Side-chain swaps in a minibinder against a GNAT family protein

The target is a GNAT family protein from Alicyclobacillaceae: MHHNDKFSVSTTLRDNPLEFYPLSFSLLLQMHTTYCEDPTWPKQWVTLEHMSEWFLGLEFDRAAAIAEAFAIFMGGKLLGLAHIHLMPPAPNTRDGSMTCIEGGTYLLPEARGNGWNPLLKRRLLRIAFQDMAADATLFFVPIHHTQARKAWDKLPEHGCLLEAQRRDHTSPPRFPEDLFLRYLRRRQFETGESFALYTVNRHQFQQAWR

The starting binder is: TKAEEFREAFDEFIDAAKELKRALNGTSASPDDFTPEQRELLEKLDRAHEKYLRLLREIDRRE

Structure prediction before any mutation:
């Protein structure tokens, strides 16, 4: 079994009622059919071709134990999706020894505003830091997704990196911010979209997110 | 060529996904509640999925 057991689907944490199941393409396809016109539907899933490319890439990375995606349930009811992925080394960095895990979440419109987001983020952080030995977990949020960014303001201690705020600084960024900035720029170049990069390091996780 | 094999396998997966999407017709039915037609199309999609992954393993990694 190349799909490893550390991402087990049916495991429910004692203090977290969310149920994580492996994401299937048929479920993703059904969600696309219903939710693709939601303004916050992820751009990597806008077209069937994009969604298929993303999912097939995920399945390859899942077999290598560097990625996973989940369907999120509560009491048998679908609430949304989550995914994690090991970040590749940034080009031309001498500090690429840091293990960074990207996290991503999508809550259905009807599941929002019910307090699920903090529980979902905590569960993903536990997987990243405890099961994948992350040094940092990264979340890319499009700059104009104001509700998602406001939701981050309510979460425990974290970092937030915006390239526009960096333009006014004359000092070069220091590790690990220089690494995070390289990831942010790479993502913005690849997608043509501007992001806020939210970060949680291991110390923050241990002190504020447990 | 290998690039042609990947494109062909990807197109086959996309075609299967299009067929299933049309058969779902905007419903949010659970896979447990699929009609026989929908289940058959899901199985076709699963076969195309496995075919693509097998090709990818042959190029990048052994089994």
């Amino acid at each position: 079994m190349h799909h490893n057991d550390k991402f087990s689907v049916s495991t429910t944490l004692r203090d977290n009622p969310l149920e994580f199941y492996p994401l299937s393409f048929s479920l993703l396809l059904q969600m696309h059919t219903t939710y693709c016109e939601d303004p916050t539907w992820p751009k990597q899933w806008v077209t069937l071709e994009h969604m298929s490319e993303w999912f097939l890439g995920l399945e390859f990375d899942r077999a290598a134990a560097i990625a996973e995606a989940f369907a999120i349930f509560m009491g048998g009811k679908l609430l949304g999706l989550a995914h994690i992925h090991l970040m590749p080394p940034a080009p031309n960095t001498r500090d690429g020894s840091m293990t960074c895990i990207e996290g991503g979440t999508y809550l259905l419109p009807e599941a929002r505003g019910n307090g699920w987001n903090p529980l979902l983020k905590r569960r993903l952080l536990r997987i990243a830091f405890q099961d994948m030995a992350a040094d940092a977990t990264l979340f890319f949020v499009p700059i104009h997704h104001t509700q998602a960014r406001k939701a981050w303001d309510k979460l425990p201690e974290h970092g937030c990196l915006l390239e526009a705020q960096r333009r006014d600084h004359t000092s070069p960024p220091r590790f690990p911010e220089d690494l995070f900035l390289r990831y942010l720029r790479r993502r913005q170049f690849e997608t043509g979209e501007s992001f806020a990069l939210y970060t949680v390091n291991r110390h923050q996780f241990q002190q504020a997110w447990r | 060529t290998k690039a042609e094999e990947f494109r062909e396998a990807f197109d086959e997966f996309i075609d299967a996904a299009k067929e299933l999407k049309r058969a779902l017709n905007g419903t949010s039915a659970s896979p447990d509640d699929f009609t026989p037609e929908q289940r058959e199309l899901l199985e076709k999609l699963d076969r195309a999925h496995e075919k693509y992954l097998r090709l990818l393993r042959e190029i990048d990694r052994r089994e």

Every structure here is modelled, and every binding outcome is a prediction from the modelled interface, not a measurement.

Does p.Ala29Tyr leave predicted binding intact? Yes, and it improves it. Ala29, in the loop between the binder's two helices, only grazes the target's Gln30, whereas tyrosine lies against target Leu27, Gln30 and Leu78. Elsewhere, binder Lys21 gains target His32 and binder Ala17 loses target Phe25, among other shifts. The gain may come from the added surface or from the way the binder settles as a whole. This design becomes the current lead.

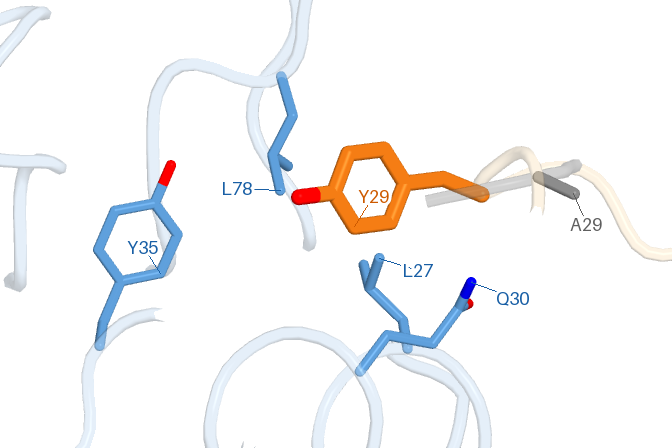
The p.Ala29Tyr swap beside target Leu27, Gln30 and Leu78, with the old binder laid onto the new pose, the old side chain gray, the new one orange and target residues blue. The close-ups each come from a single predicted structure, whose polar contacts are dashed; the text goes by what most predictions agree on, which may be fewer bonds.

Does p.Leu20Phe help or hurt predicted binding? It hurts badly. Leu20, on the binder's first helix, rests against target Leu29. With phenylalanine there, the model finds no convincing placement for the binder. Both side chains are hydrophobic, so the likely trouble is the shape and bulk of the ring.

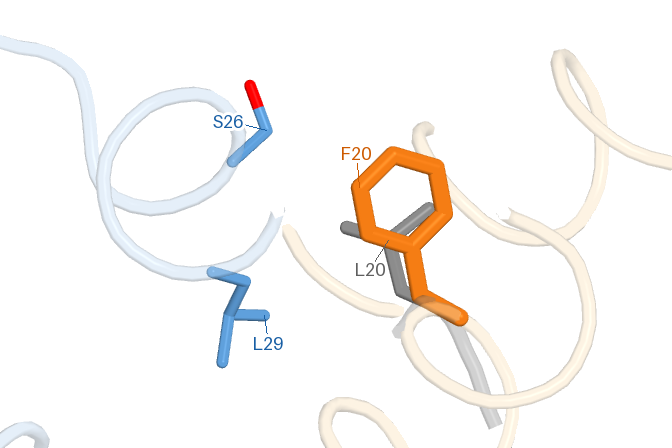
The p.Leu20Phe swap with target Ser26 and Leu29.

Is the effect of p.Ala17Asp on predicted affinity positive, negative or null? Strongly negative. In the current lead, the methyl group of Ala17 on the first helix touches target Leu48. Aspartate leaves the binding arrangement uncertain, plausibly because it pushes a larger, charged group against a greasy surface.

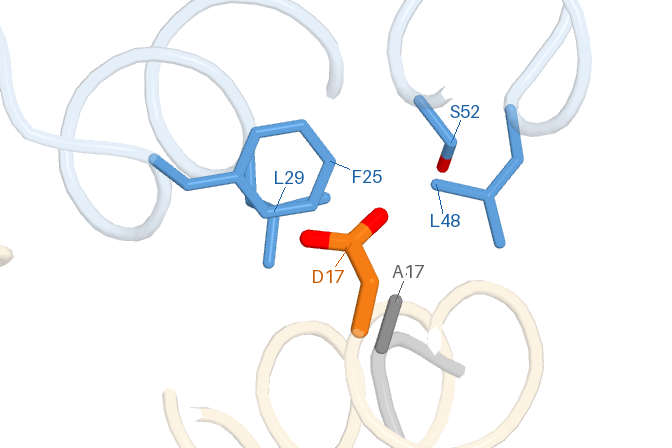
The p.Ala17Asp variant laid onto the earlier pose, with target Phe25, Leu29, Leu48 and Ser52.

Does p.Ala17Arg reduce the binder's expected affinity? Yes, it seems to fall sharply. The snug contact with target Leu48 again gives way to a complex that cannot be modelled reliably. Since both charges fare poorly, the site probably needs something small and nonpolar.

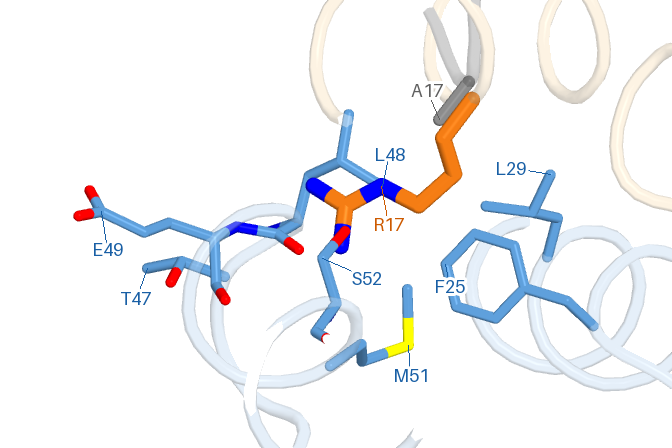
The p.Ala17Arg variant laid onto the earlier pose, with target residues including Phe25, Leu29, Leu48 and Ser52.

Hypothetically, would p.Ala17Pro with p.Leu20Thr make this binder worse or better? Much worse, by prediction. The original residues meet target Leu48 and Leu29 respectively, and the variant has no dependable docking position. Proline disrupts a helix's backbone hydrogen bonds, while threonine is shorter and more polar than leucine. Either could be responsible.

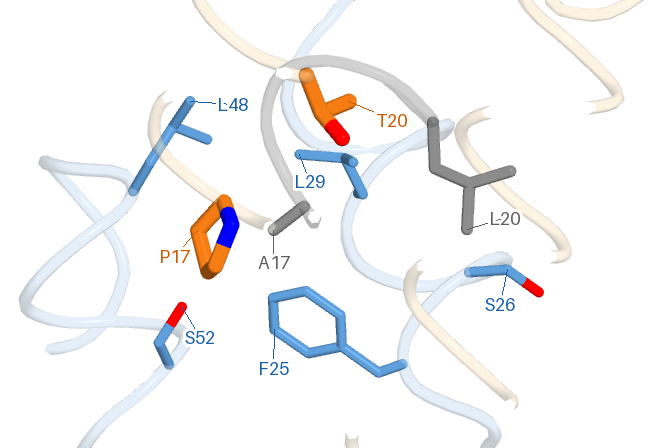
The p.Ala17Pro and p.Leu20Thr swaps with target Phe25, Ser26, Leu29, Leu48 and Ser52.

What is the predicted binding consequence of p.Phe34Glu with p.Asp60Tyr? Greatly reduced binding. In the current lead, Phe34 in the binder's loop leans on target Ser26, and Asp60 near the end of its second helix touches target Phe60. After the swaps, no clear complex emerges. Trading the loop's aromatic ring for a charge could unsettle its packing, but this design alone cannot separate the two changes.

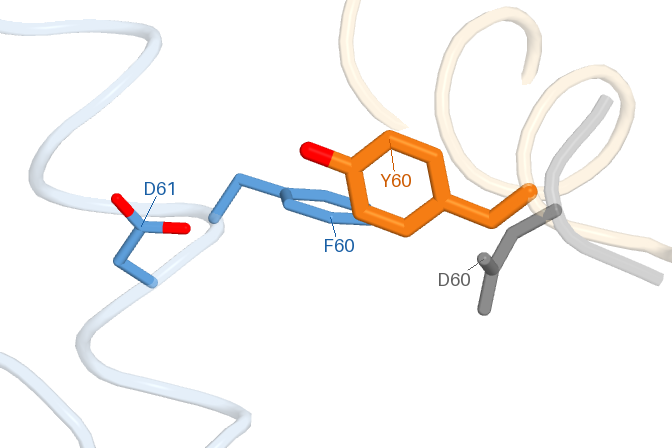
The p.Asp60Tyr swap, with the variant laid onto the earlier pose, beside target Phe60 and Asp61.

Does p.Leu56Phe leave modelled binding intact? No, it impairs it. This position on the binder's second helix touches target Phe60 before and after. Elsewhere, binder Tyr29 gains target Met31 and binder Tyr52 gains target Phe60, but binder Ile14 loses target Leu48, binder Leu24 loses target Ser26, and binder Thr27 drops its backbone hydrogen bond to target Gln30. The rigid ring may nudge the whole binder, though the local contact does not explain the decline.

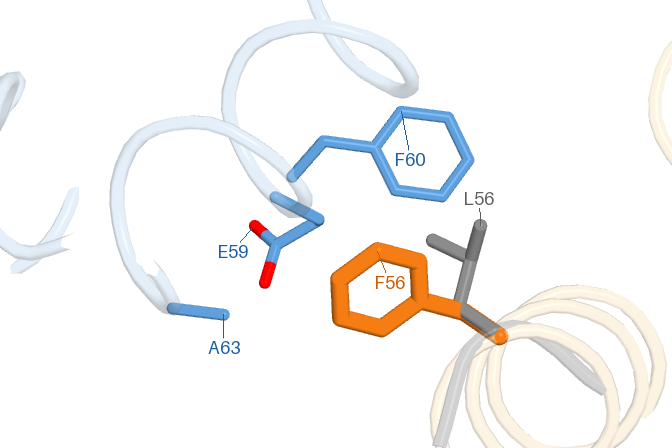
The p.Leu56Phe swap, with the old binder laid onto the new pose, beside target Glu59, Phe60 and Ala63.

Does p.Leu24Ala with p.Glu50Leu help or hurt in the model? It hurts a great deal. Leu24, late in the binder's first helix, covers target Ser26 and Gln30, while Glu50 on the second helix only brushes target His2. The variant cannot be placed with any assurance. Shortening Leu24 removes more contact and is the likelier cause, although the swaps are not tested apart.

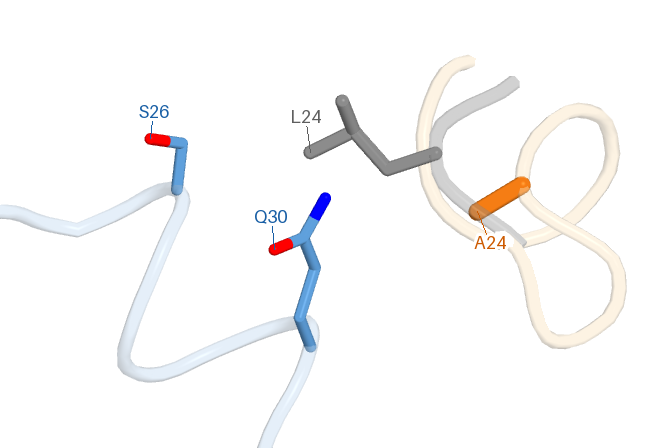
The p.Leu24Ala swap with target Ser26 and Gln30.

Is the computed effect of p.Lys21Glu with p.Glu50Pro positive, negative or null? Heavily negative. Lys21, on the binder's first helix, lies along target Leu29 and His32 and hydrogen bonds to target Thr33, while binder Glu50 hardly reaches the target. With both replaced, the model settles on no trustworthy arrangement. Glutamate lacks lysine's reach and hydrogen bond donor, but proline could equally be distorting the second helix.

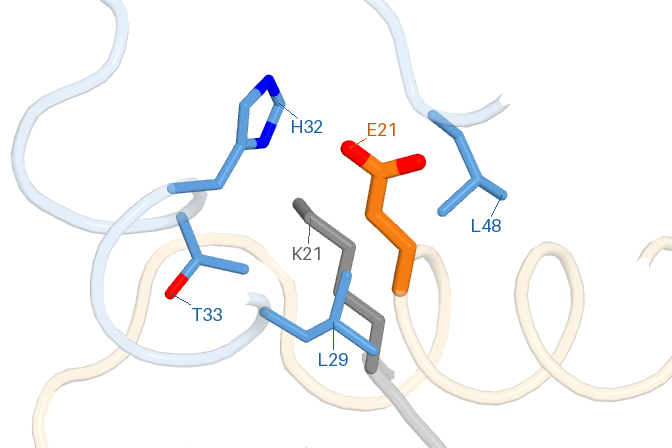
The p.Lys21Glu swap with target Leu29, His32, Thr33 and Leu48.

Does p.Leu45Phe reduce predicted affinity? Yes, it seems to drop steeply. Leu45, on the binder's second helix, sits against target Phe25, and the phenylalanine version yields no credible complex. Two aromatic rings can pair well, but this spot may be better shaped for leucine.

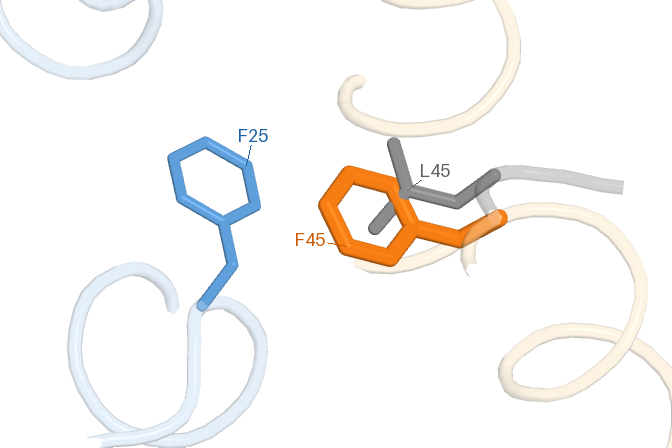
The p.Leu45Phe swap with target Phe25.

Would p.Ile14Leu with p.Leu56Arg be expected to make the binder worse or better? Better. Position 14 on the first helix keeps target Leu48 and Glu49, and position 56 keeps target Phe60. Binder Ala17 regains target Phe25, while binder Thr27 loses its backbone hydrogen bond to target Gln30. Leucine suits a helix better than isoleucine does, and flexible arginine can lie along an aromatic ring, but neither swap can take the credit alone. Both pass into the current lead.

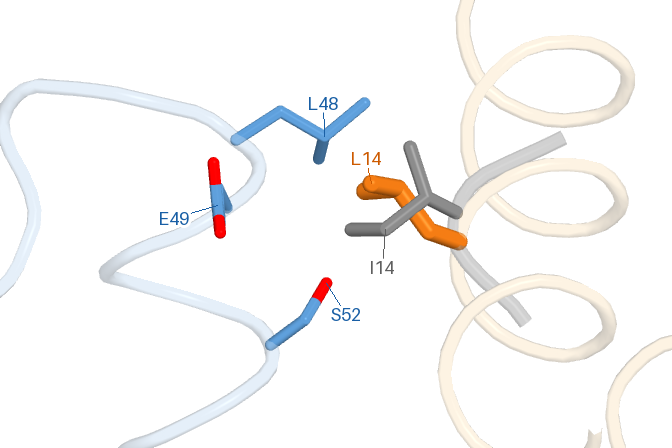
The p.Ile14Leu swap with target Leu48, Glu49 and Ser52.

What does p.His49Lys mean for predicted binding? Greatly enhanced binding. His49, on the binder's second helix, touches target Leu56 and Glu59. Lysine keeps both contacts and adds a salt bridge to that glutamate. Binder Thr27 also recovers its backbone hydrogen bond to target Gln30, and binder Arg57 reaches target Phe60. Lysine is longer and more reliably positive than histidine, so the charge pair is the likely source of the gain. The swap joins the current lead.

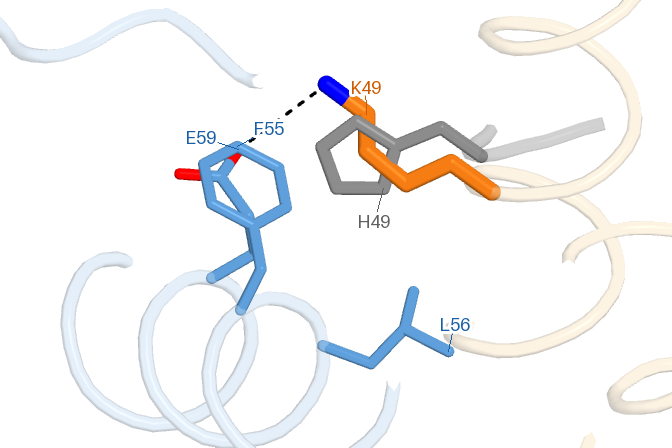
The p.His49Lys swap with target Phe55, Leu56 and Glu59.

Does p.Leu24Thr leave expected binding intact? No, it weakens it. Where leucine covers target Ser26 and Gln30, threonine just skims Gln30. Binder Lys21 also loses target His32, and the backbone hydrogen bond from binder Thr27 to target Gln30 disappears. Together with the earlier alanine design, this suggests that position 24 needs leucine's length to seat this end of the helix.

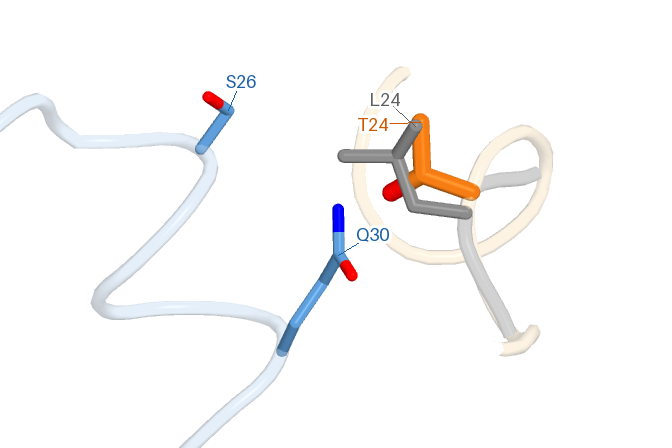
The p.Leu24Thr swap with target Ser26 and Gln30.

Does p.Leu45Phe, now made in the lead carrying Lys49, help or hurt predicted binding? It hurts, though less than before. This time the binder docks, and the ring touches target Phe55 as well as Phe25, but binder Lys49 loses target Leu56. The extra bulk may disturb its neighbour's fit, so a new contact need not be a net gain.

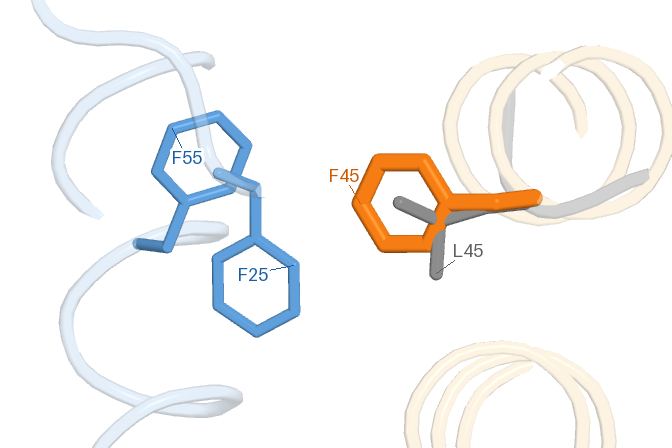
The p.Leu45Phe swap with target Phe25 and Phe55.

Is the effect of p.Asp60Tyr alone on modelled affinity positive, negative or null? Essentially null. Aspartate and tyrosine both touch target Phe60, so the end of the binder's second helix seems undemanding. This points to p.Phe34Glu as the trouble in the earlier pair, although the lead has changed since then. The current lead keeps Asp60.

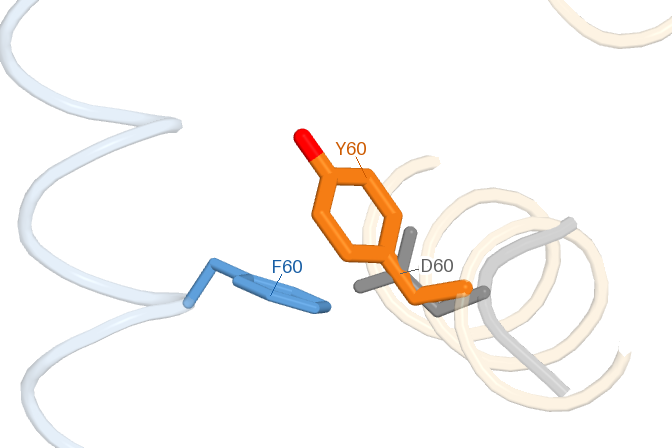
The p.Asp60Tyr swap with target Phe60.

Does p.Tyr29Glu reduce computed affinity? No, it seems steady. Glutamate gives up tyrosine's packing against target Leu27, Gln30 and Leu78, but makes a backbone hydrogen bond to Gln30. Binder Thr27 gains a hydrogen bond to that same residue as binder Ser28 loses one, and binder Lys21 picks up target Leu48. The loop apparently has more than one way to hold Gln30, so the ring is not essential here. The current lead retains Tyr29.

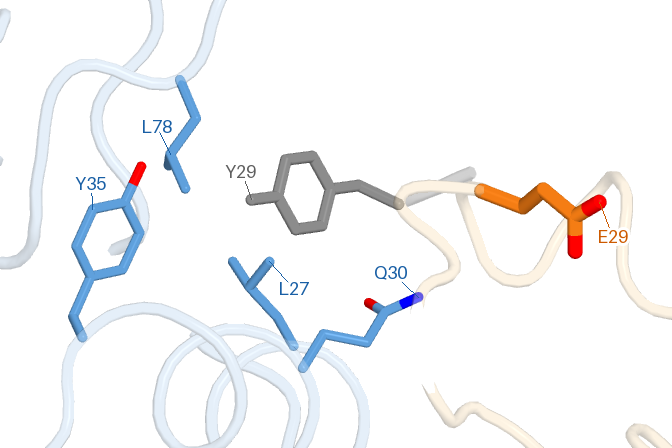
The p.Tyr29Glu swap with target Leu27, Gln30, Tyr35 and Leu78.

Hypothetically, would p.Ala9Lys with p.Arg57Ala make the binder worse or better? Neither, as predicted. Position 9 on the first helix has no lasting target contact as either residue. At position 57 on the second, alanine keeps only a faint touch of arginine's contact with target Phe60. That contact appears dispensable, unless the swaps offset each other, and neither is carried forward.

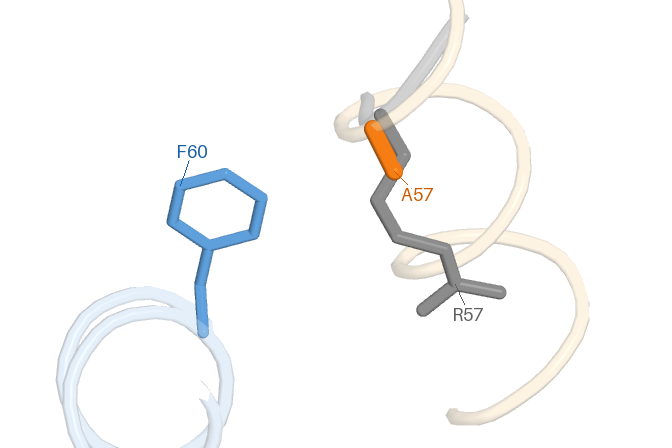
The p.Arg57Ala swap with target Phe60.

The best design overall carries p.Ile14Leu, p.Ala29Tyr, p.His49Lys and p.Leu56Arg. It has a confidently modelled interface and is predicted to bind far better than the starting binder.

Its sequence is: TKAEEFREAFDEFLDAAKELKRALNGTSYSPDDFTPEQRELLEKLDRAKEKYLRLRREIDRRE

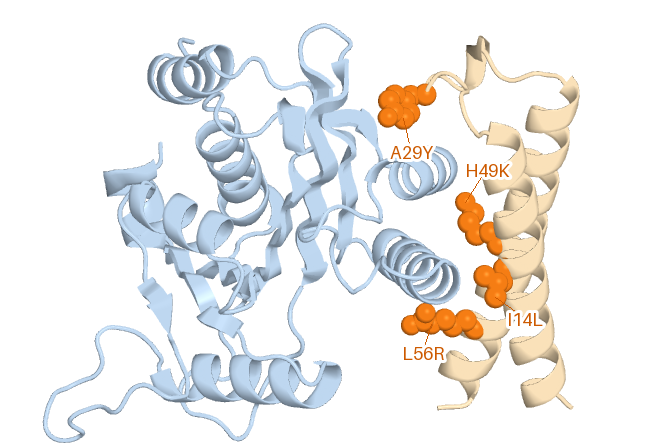
The whole final complex, with the target pale blue, the binder pale orange and the side chains that differ from the start as orange spheres.

For this target, the predictions favor a closely fitted hydrophobic centre. On the binder, that means a small Ala17 against target Phe25 and Leu48, and leucines at positions 20, 24 and 45 against target Leu29, Ser26 with Gln30, and Phe25 respectively. Binder Phe10, Phe13 and Tyr52, never varied, cover target Leu56, while Leu14 meets target Leu48 and Glu49.

Around that centre, the clearest preference is for a long, positive side chain at binder position 49 to pair with target Glu59. Binder Lys21 and Phe34 look worth keeping, though each changes only as part of a pair. The loop holds target Gln30 with either tyrosine or glutamate at position 29. Facing target Phe60, arginine is accepted at binder position 56, and positions 57 and 60 seem tolerant. The predictions disfavor charge at 17, phenylalanine at 20, 45 or 56, a shorter side chain at 24 and, less certainly, proline within either helix.